User: The target is the cell division ATP-binding protein FtsE.

Target sequence: MIQFQHVFKSYGQGANILADINFSIAPGEFVFVSGPSGAGKSTLLKLIGGLEAPTRGSVIVKGQHMDQIGSRARPYLRRAVGVILQNMHLLYDRSAFENVMLPLAVIGLSSDKAAARARAAIAKVGLSGKEQLNPIALSGGEQQRLAIARAIVNKPAILIADEPTANLDQASAQKILEVFRDFNRVGVTTLIASHDLELLRRHANRTLLIEPGRFKDLGTHA

Starting minibinder: MSEEEEKELKKLVKETLKLIEKIQKGKNDDEFKYSDELEEKMVKIKKILGKNYSEEKIRKILSEYKSKKAQDLFIQIYRYLSQMYP

In silico complex, binder last:
């Protein structure tokens, strides 16, 4: 599903944020990406999502070499990878429904088909009956579930999330992880970046550790 | 912004709005038919605007068109996609 082969990433003339990263992820895995802020977790996720290219090495997603992908293949990849990044905010002057419709509009899906898929995605995250509310009327945990709905509305094979439980209390964070687990149980390959070690211990998942100058596959935590 | 960049911006905005109108009419058999073109144009628009962003400037160009639904959708898609690109 996902392969990193000798992957390096740097910005400008700065030091490598990622240096010689090697791993593979099989379809249907549930993987935590652990490490401190600034260690390269977001960068690793952006490479999988095709939002950035590696400086050296190969990133392969669903058999596509991400360093060689052309403009005509990029929309198909974007549909295959659902992305929740820290810099991707909900549109607060638009309803929950309108926010979830946006990825469908980008791929050019007709309004009637898009509406049905948007409602289904909202229902899957436990927000039935709240489609017409603006995000400001939702709790922080509900806003995060809405962001998940927007990320999965294109029915991706891969779901990546950068610190999706940041600034949530423990109960809300637990509910968010359960939503990711539900999608993983139906076959969605899932990667969650977090620096919260307690969350990692409680969920007994495969962990990739990223630290400055260091990368380690810690395997499945039991 | 240069006169050439202003011309390019106007052209891209108008072309992108036409794509959105085609999508809204909704009879295409291939849901990907316009998506690579739409995303490509939005990225180019952001690149031109990156240092000189003005939603007001985009709205002035869009105001030349009758479809307020397409204008609003243009702005929503731009706001969404621009978060994903540098």
């Amino acid at each position: 599903m996902i392969q990193f082969q000798h992957v390096f990433k740097s910005y400008g003339q700065g030091a490598n944020i990622l240096a010689d990263i090697n791993f593979s992820i099989a379809p249907g895995e549930f993987v935590f990406v652990s490490g401190p802020s600034g260690a390269g977790k977001s960068t690793l996720l952006k490479l999988i999502g095709g939002l950035e290219a590696p400086t050296r090495g190969s990133v392969i997603v669903k058999g596509q070499h991400m360093d060689q992908i052309g403009s005509r293949a990029r929309p198909y990849l974007r549909r295959a990878v659902g992305v929740i990044l820290q810099n991707m905010h909900l549109l607060y002057d638009r309803s929950a429904f309108e926010n979830v419709m946006l990825p469908l509009a980008v791929i050019g899906l007709s309004s009637d088909k898009a509406a049905a898929r948007a409602r289904a995605a909202i229902a899957k995250v436990g927000l039935s009956g709240k489609e017409q509310l603006n995000p400001i009327a939702l709790s922080g945990g509900e806003q995060q579930r809405l962001a998940i709905a927007r990320a999965i509305v294109n029915k991706p094979a891969i779901l990546i999330a950068d610190e999706p439980t940041a600034n949530l209390d423990q109960a809300s964070a637990q509910k968010i992880l359960e939503v990711f687990r539900d999608f993983n149980r139906v076959g969605v390959t899932t990667l969650i970046a977090s620096h919260d070690l307690e969350l990692l211990r409680r969920h007994a998942n495969r962990t990739l550790l990223i630290e400055p100058g260091r990368f380690k596959d810690l395997g499945t935590h039991a | 912004m240069s006169e050439e960049e202003e011309k390019e911006l106007k052209k891209l905005v108008k072309e992108t709005l036409k794509l959105i109108e085609k999508i809204q009419k909704g009879k295409n058999d291939d849901e990907f038919k316009y998506s690579d073109e739409l995303e490509e144009k939005m990225v180019k628009i952001k690149k031109i605007l990156g240092k000189n962003y003005s939603e007001e400037k985009i709205r002035k160009i869009l105001s030349e068109y009758k479809s307020k639904k397409a204008q609003d959708l243009f702005i929503q898609i731009y706001r969404y996609l621009s978060q994903m690109y540098p």

All structures and changes in binding discussed here are predictions, not measurements. How does Q83I, in the binder's helix 4, fare?

Reply: Q83I ranks far worse than the starting design, which remains the reference. The glutamine rests against target M88 and hydrogen bonds to N87 and the backbone of H89. Isoleucine only leans on H89, and neighboring binder M84 loses its packing as well. A branched, nonpolar side chain seems poorly suited to a target loop that offers hydrogen bonding partners.

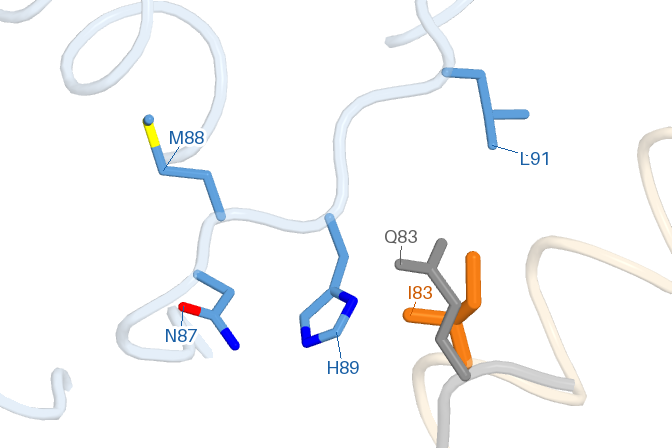
Q83I beside target N87, M88, H89 and L91, with the old side chain gray, the new one orange and target residues blue. Only one of the repeated predictions is pictured each time, with dashes for its possible hydrogen bonds; some don't hold up in repeat predictions, and the text doesn't count them.

User: What about I77G, in the same helix?

Reply: It is predicted to weaken binding greatly. Binder I77 sits against target A105, whereas the glycine variant cannot be placed reliably on the target. Removing the side chain probably costs hydrophobic contact, and glycine may also loosen the helix.

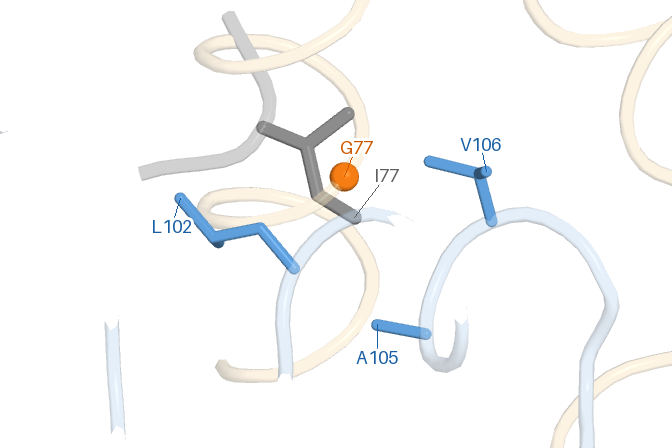
I77G with target L102, A105 and V106.

User: What does E39H do in helix 2?

Reply: This variant ranks better and becomes the reference. Histidine stays against target R78 but gives up the glutamate's salt bridge to it. Elsewhere, binder Q24 gains contact with target S110 and hydrogen bonds to S111, while binder F32 and Q83 lose some contacts. The charge pair appears dispensable, though it is unclear whether the benefit arises locally or from those distant adjustments.

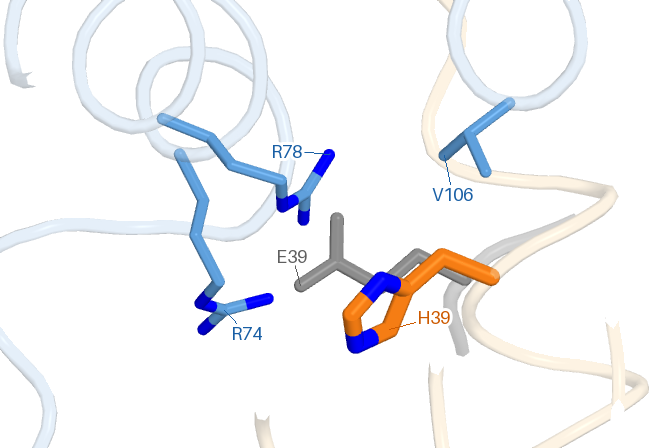
E39H near target R74, R78 and V106.

User: And M84F, in helix 4?

Reply: M84F is predicted to strengthen binding, so it joins E39H in the reference. The methionine only grazes target L51, V83 and R150, while phenylalanine settles against L51 and V83. A broad, rigid ring plausibly fills this hydrophobic patch better than a flexible chain. The binder also shifts, bringing its F32 onto target P75 and Y76 and giving its Q24 a hydrogen bond to the backbone of target A105, so the effect may extend beyond the ring.

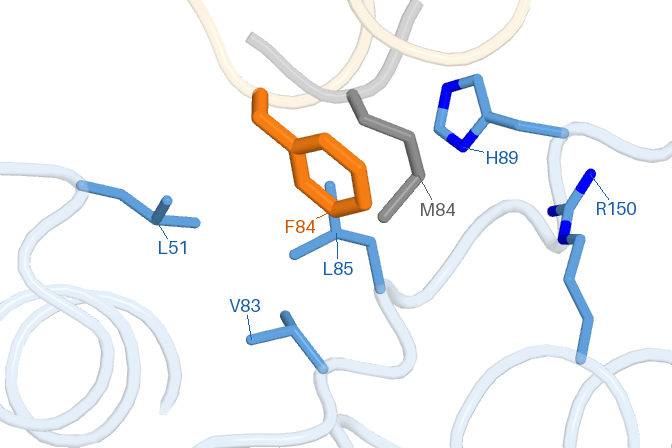
M84F among target L51, V83, L85, H89 and R150.

User: How does Y80L, a turn away, compare?

Reply: It scores far below the reference. Binder Y80 spans target L102, P103, V106 and R150, and with leucine no dependable bound arrangement emerges. Leucine is hydrophobic too, so the likely problem is losing the reach and flat surface of tyrosine.

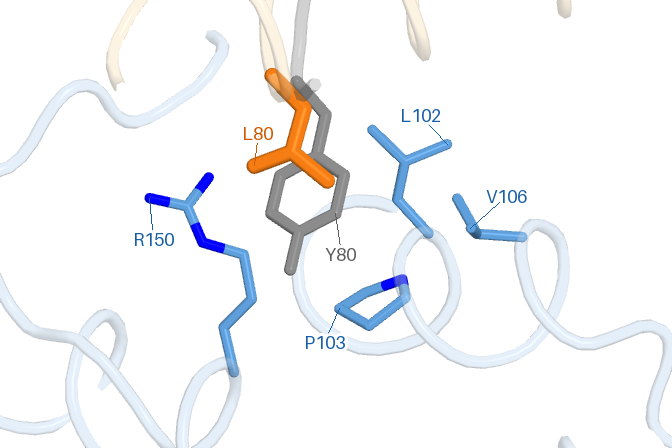
Y80L with target L102, P103, V106 and R150.

User: What happens with R79V in the binder's helix 4?

Reply: The change is predicted to be very damaging. Binder R79 lies against target L91 and forms a salt bridge with D93, despite the nearby positive charge of R94. Valine keeps only the L91 contact, and the salt bridge from binder D72 to target R94 also disappears. Pairing with D93 seems to be worth more than relief from the repulsion.

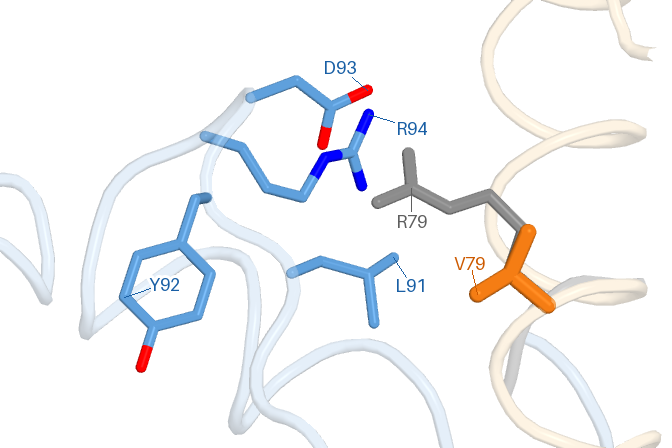
Binder R79V beside target L91, Y92, D93 and R94.

User: How about L38W, in helix 2?

Reply: L38W ranks far worse. Like leucine, tryptophan touches target V106, and it even adds a hydrogen bond to that residue's backbone. However, binder Q24, E40 and Q83 lose polar links to target A105, R74 and H89, respectively. The bulky ring may keep the rest of the binder from seating properly.

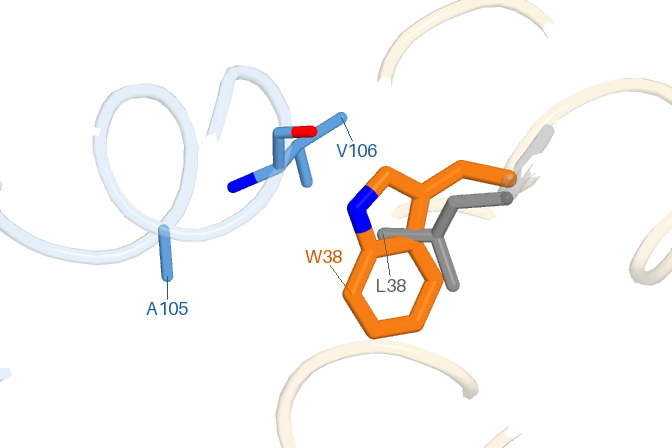
L38W next to target A105 and V106.

User: And L38G at the same position?

Reply: Glycine is also predicted to diminish binding sharply. The leucine's contact with target V106 goes, with nothing lasting in its place, and the same hydrogen bonds from binder Q24 and Q83 are lost. Together with tryptophan, this suggests that the site needs a side chain of a particular size.

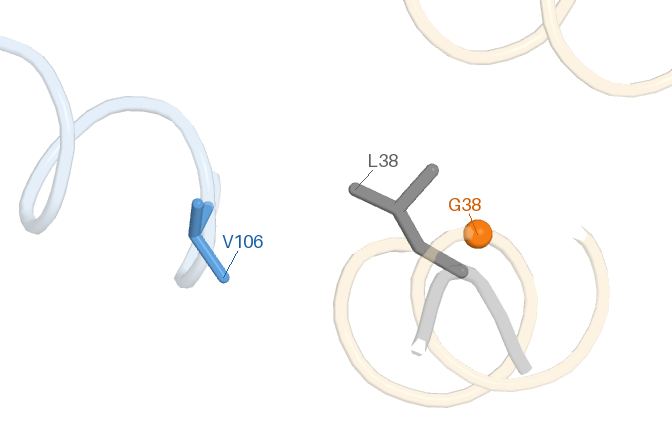
L38G next to target V106.

User: What is the outcome for D36E, also in helix 2?

Reply: It ranks about the same, so the reference keeps D36. Aspartate forms salt bridges with target R74 and R78 and touches P75, while the longer glutamate lies against R72 instead. Binder S35 and H39 pick up contacts around target P75, which may offset the lost charge pairs.

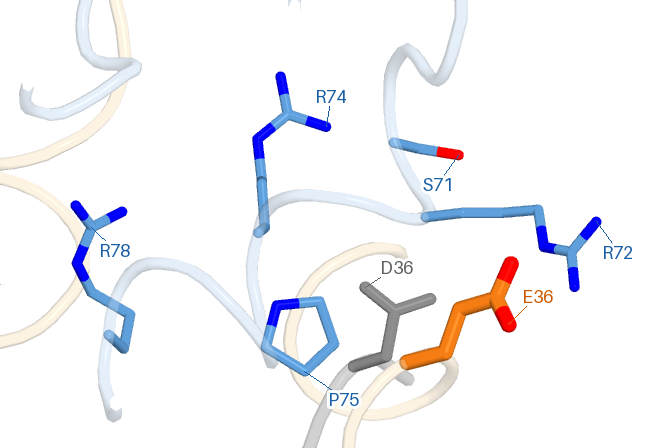
D36E with target S71, R72, R74, P75 and R78.

User: Where does F32D, a turn earlier, land?

Reply: F32D is predicted to be tolerated, with no clear gain, and is not carried forward. The ring covers target P75, Y76 and R79. Aspartate retains P75, loses Y76 and forms a salt bridge with target R79, apparently a roughly even trade of aromatic packing for charge attraction.

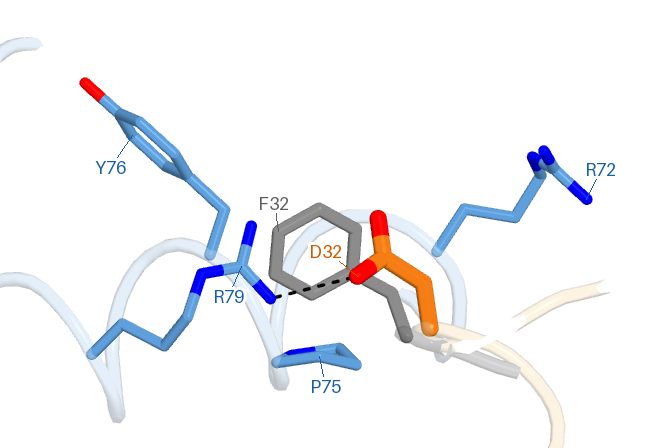
F32D near target R72, P75, Y76 and R79.

User: Back in helix 4, what does Q83E do?

Reply: It scores far below the reference. There, binder Q83 touches target L85 and H89 and hydrogen bonds to H89, but the glutamate variant has no trustworthy placement. Glutamate is similar in shape, yet it is charged and lacks the amide's hydrogen bond donor. Isoleucine lacks that donor too, which suggests that the neutral amide matters.

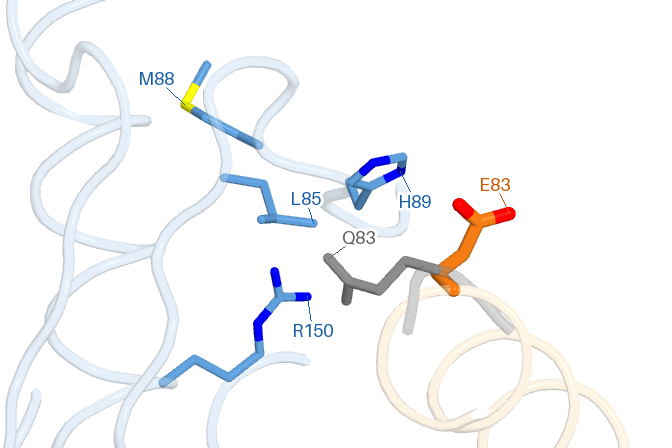
Q83E among target L85, M88, H89 and R150.

User: And Q76S, in that same helix?

Reply: Q76S is predicted to be advantageous and enters the reference alongside E39H/M84F. Glutamine lies against target L91, R94 and L102, and serine replaces that packing with a hydrogen bond to R94. Binder I23 regains target G108, and binder Q24 moves from target A105 back to S110 and the S111 backbone, although binder D72 and Q83 lose polar links. A small polar residue may let the binder seat more comfortably.

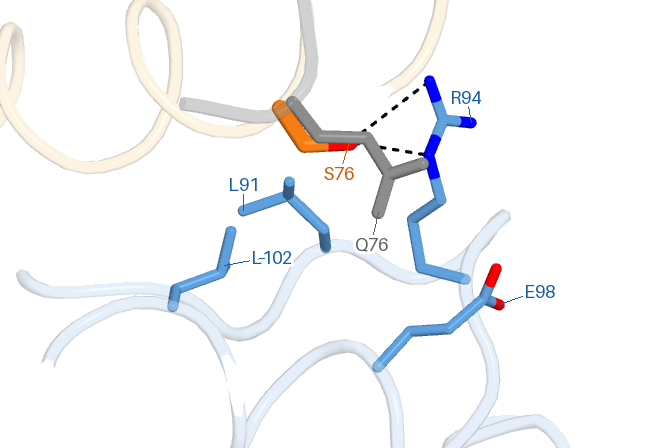
Q76S with target L91, R94, E98 and L102.

User: How does L38F in helix 2 fare on this background?

Reply: Predicted binding weakens greatly. Both side chains contact target V106, but with phenylalanine, binder Q24 loses its hold on target S110 and S111. As with tryptophan, the ring may disturb the fit elsewhere, although the local contact does not explain so large a drop.

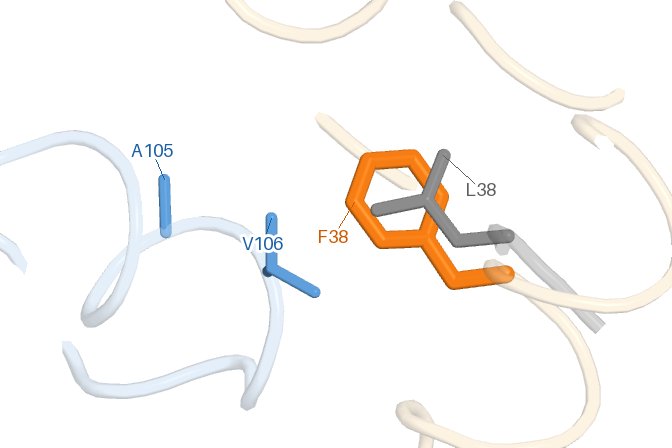
L38F beside target A105 and V106.

User: What about D36A, nearby?

Reply: The variant scores level with the reference, which stands. Aspartate here touches target S71 and P75 and pairs with R74 and R78, whereas alanine merely brushes R72 and P75. Those salt bridges seem to add little overall, perhaps because water competes for surface charges.

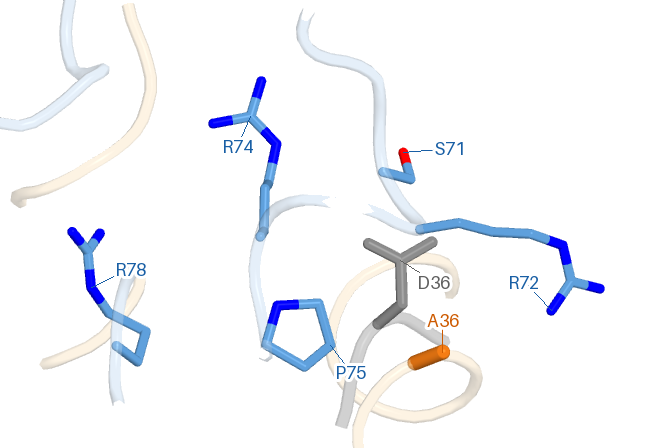
D36A near target S71, R72, R74, P75 and R78.

User: And D36Y?

Reply: It is predicted to be tolerated, without enough difference to replace the reference. Tyrosine gives up the salt bridges, hydrogen bonds to target S71 and rests against S71 and R72. There appears to be room for a ring here, but little reward.

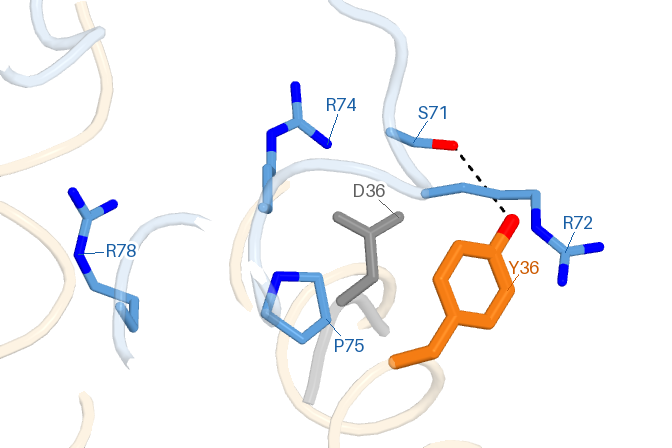
D36Y alongside target S71, R72, R74, P75 and R78.

User: What does L19I do in helix 1?

Reply: Predicted binding is essentially unchanged, and L19 stays. Neither side chain keeps a consistent contact with the target, although binder I23 gains one with target L109. That is plausible for a conservative change away from the binding surface.

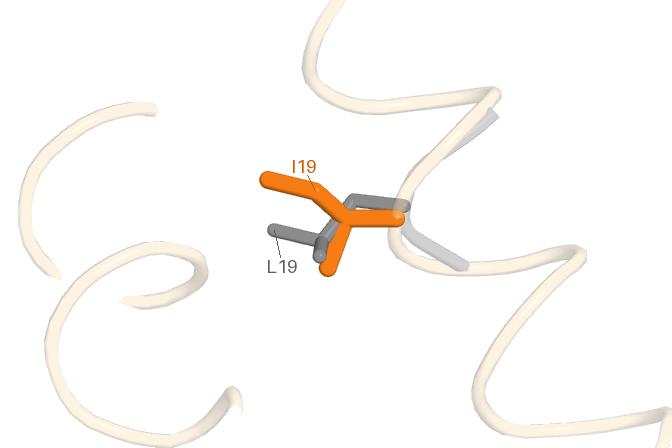
L19I, with no target residue close enough to be drawn.

User: How does D36W in helix 2 compare?

Reply: D36W ranks about even with the reference and is not kept. In place of the aspartate's salt bridges, tryptophan hydrogen bonds to target S71 and lies on R72 and P75. Acidic, small and aromatic residues all fare alike, so this position seems to have little influence.

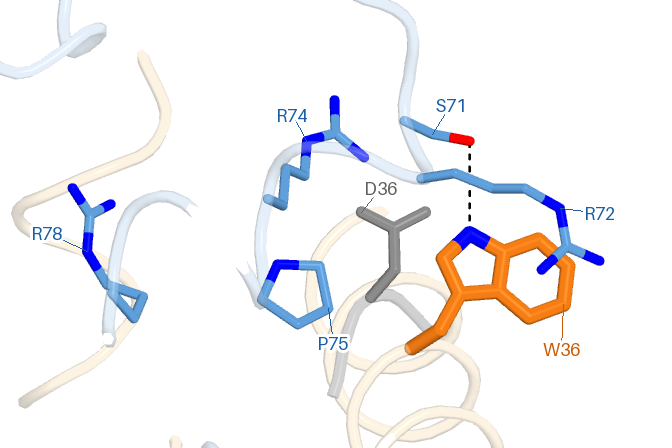
D36W with target S71, R72, R74, P75 and R78.

User: What happens with Q24Y, in helix 1?

Reply: It ranks worse, so Q24 stays. Glutamine touches target S110 and hydrogen bonds to both the side chain and backbone of S111. Tyrosine contacts A105, S110 and S111, but its hydrogen bond goes to the A105 backbone. The flexible amide may suit this polar loop better. Still, Q24's bonds rearrange without penalty in several D36 variants, so the exact pattern is unlikely to be the whole explanation.

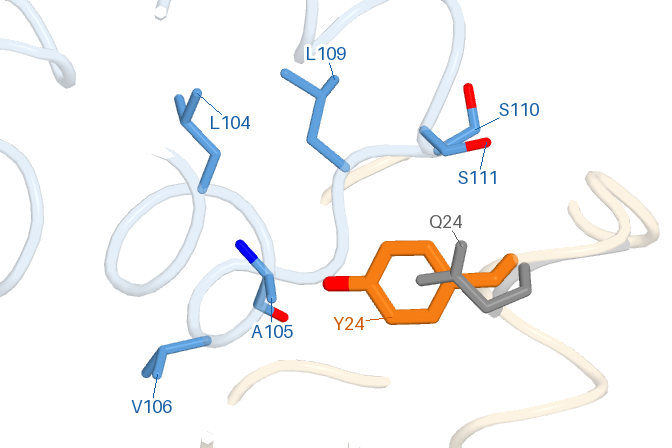
Q24Y among target L104, A105, V106, L109, S110 and S111.

User: Which design is best overall?

Reply: E39H/Q76S/M84F ranks far better than the starting design, and its interface is predicted with confidence.

Its sequence: MSEEEEKELKKLVKETLKLIEKIQKGKNDDEFKYSDELHEKMVKIKKILGKNYSEEKIRKILSEYKSKKAQDLFISIYRYLSQFYP

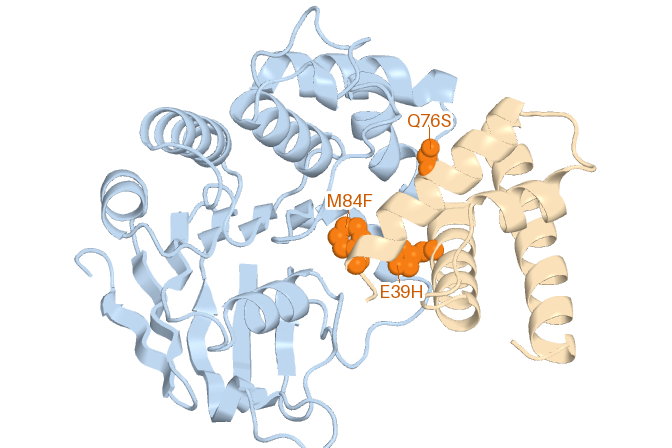
The whole final complex, with the target pale blue, the binder pale orange and the side chains of E39H/Q76S/M84F as orange spheres.

User: What does FtsE want from a binder?

Reply: The predictions favor a well-fitted hydrophobic center, carried mainly by binder helix 4. I77 meets target A105, the Y80 ring spans target L102, P103, V106 and R150, and an aromatic F84 covers target L51 and V83. From helix 2, a medium-sized aliphatic L38 suits target V106.

Around that center, they favor specific polar partners: a positive binder R79 for target D93, neutral amides at binder 83 and 24 for target H89 and S111, and a small serine at binder 76 for target R94. Histidine is preferred to glutamate at binder 39, beside target R78. Binder position 36 is permissive, and 32 and 19 each accept the one change tried.

The predictions argue against glycine at binder 38 or 77, aromatic bulk at 38 or 24, leucine at 80, valine at 79, and isoleucine or glutamate at 83. They also caution against valuing every salt bridge equally: those from binder 36 and 39 appear expendable, while the one to target D93 appears worth keeping.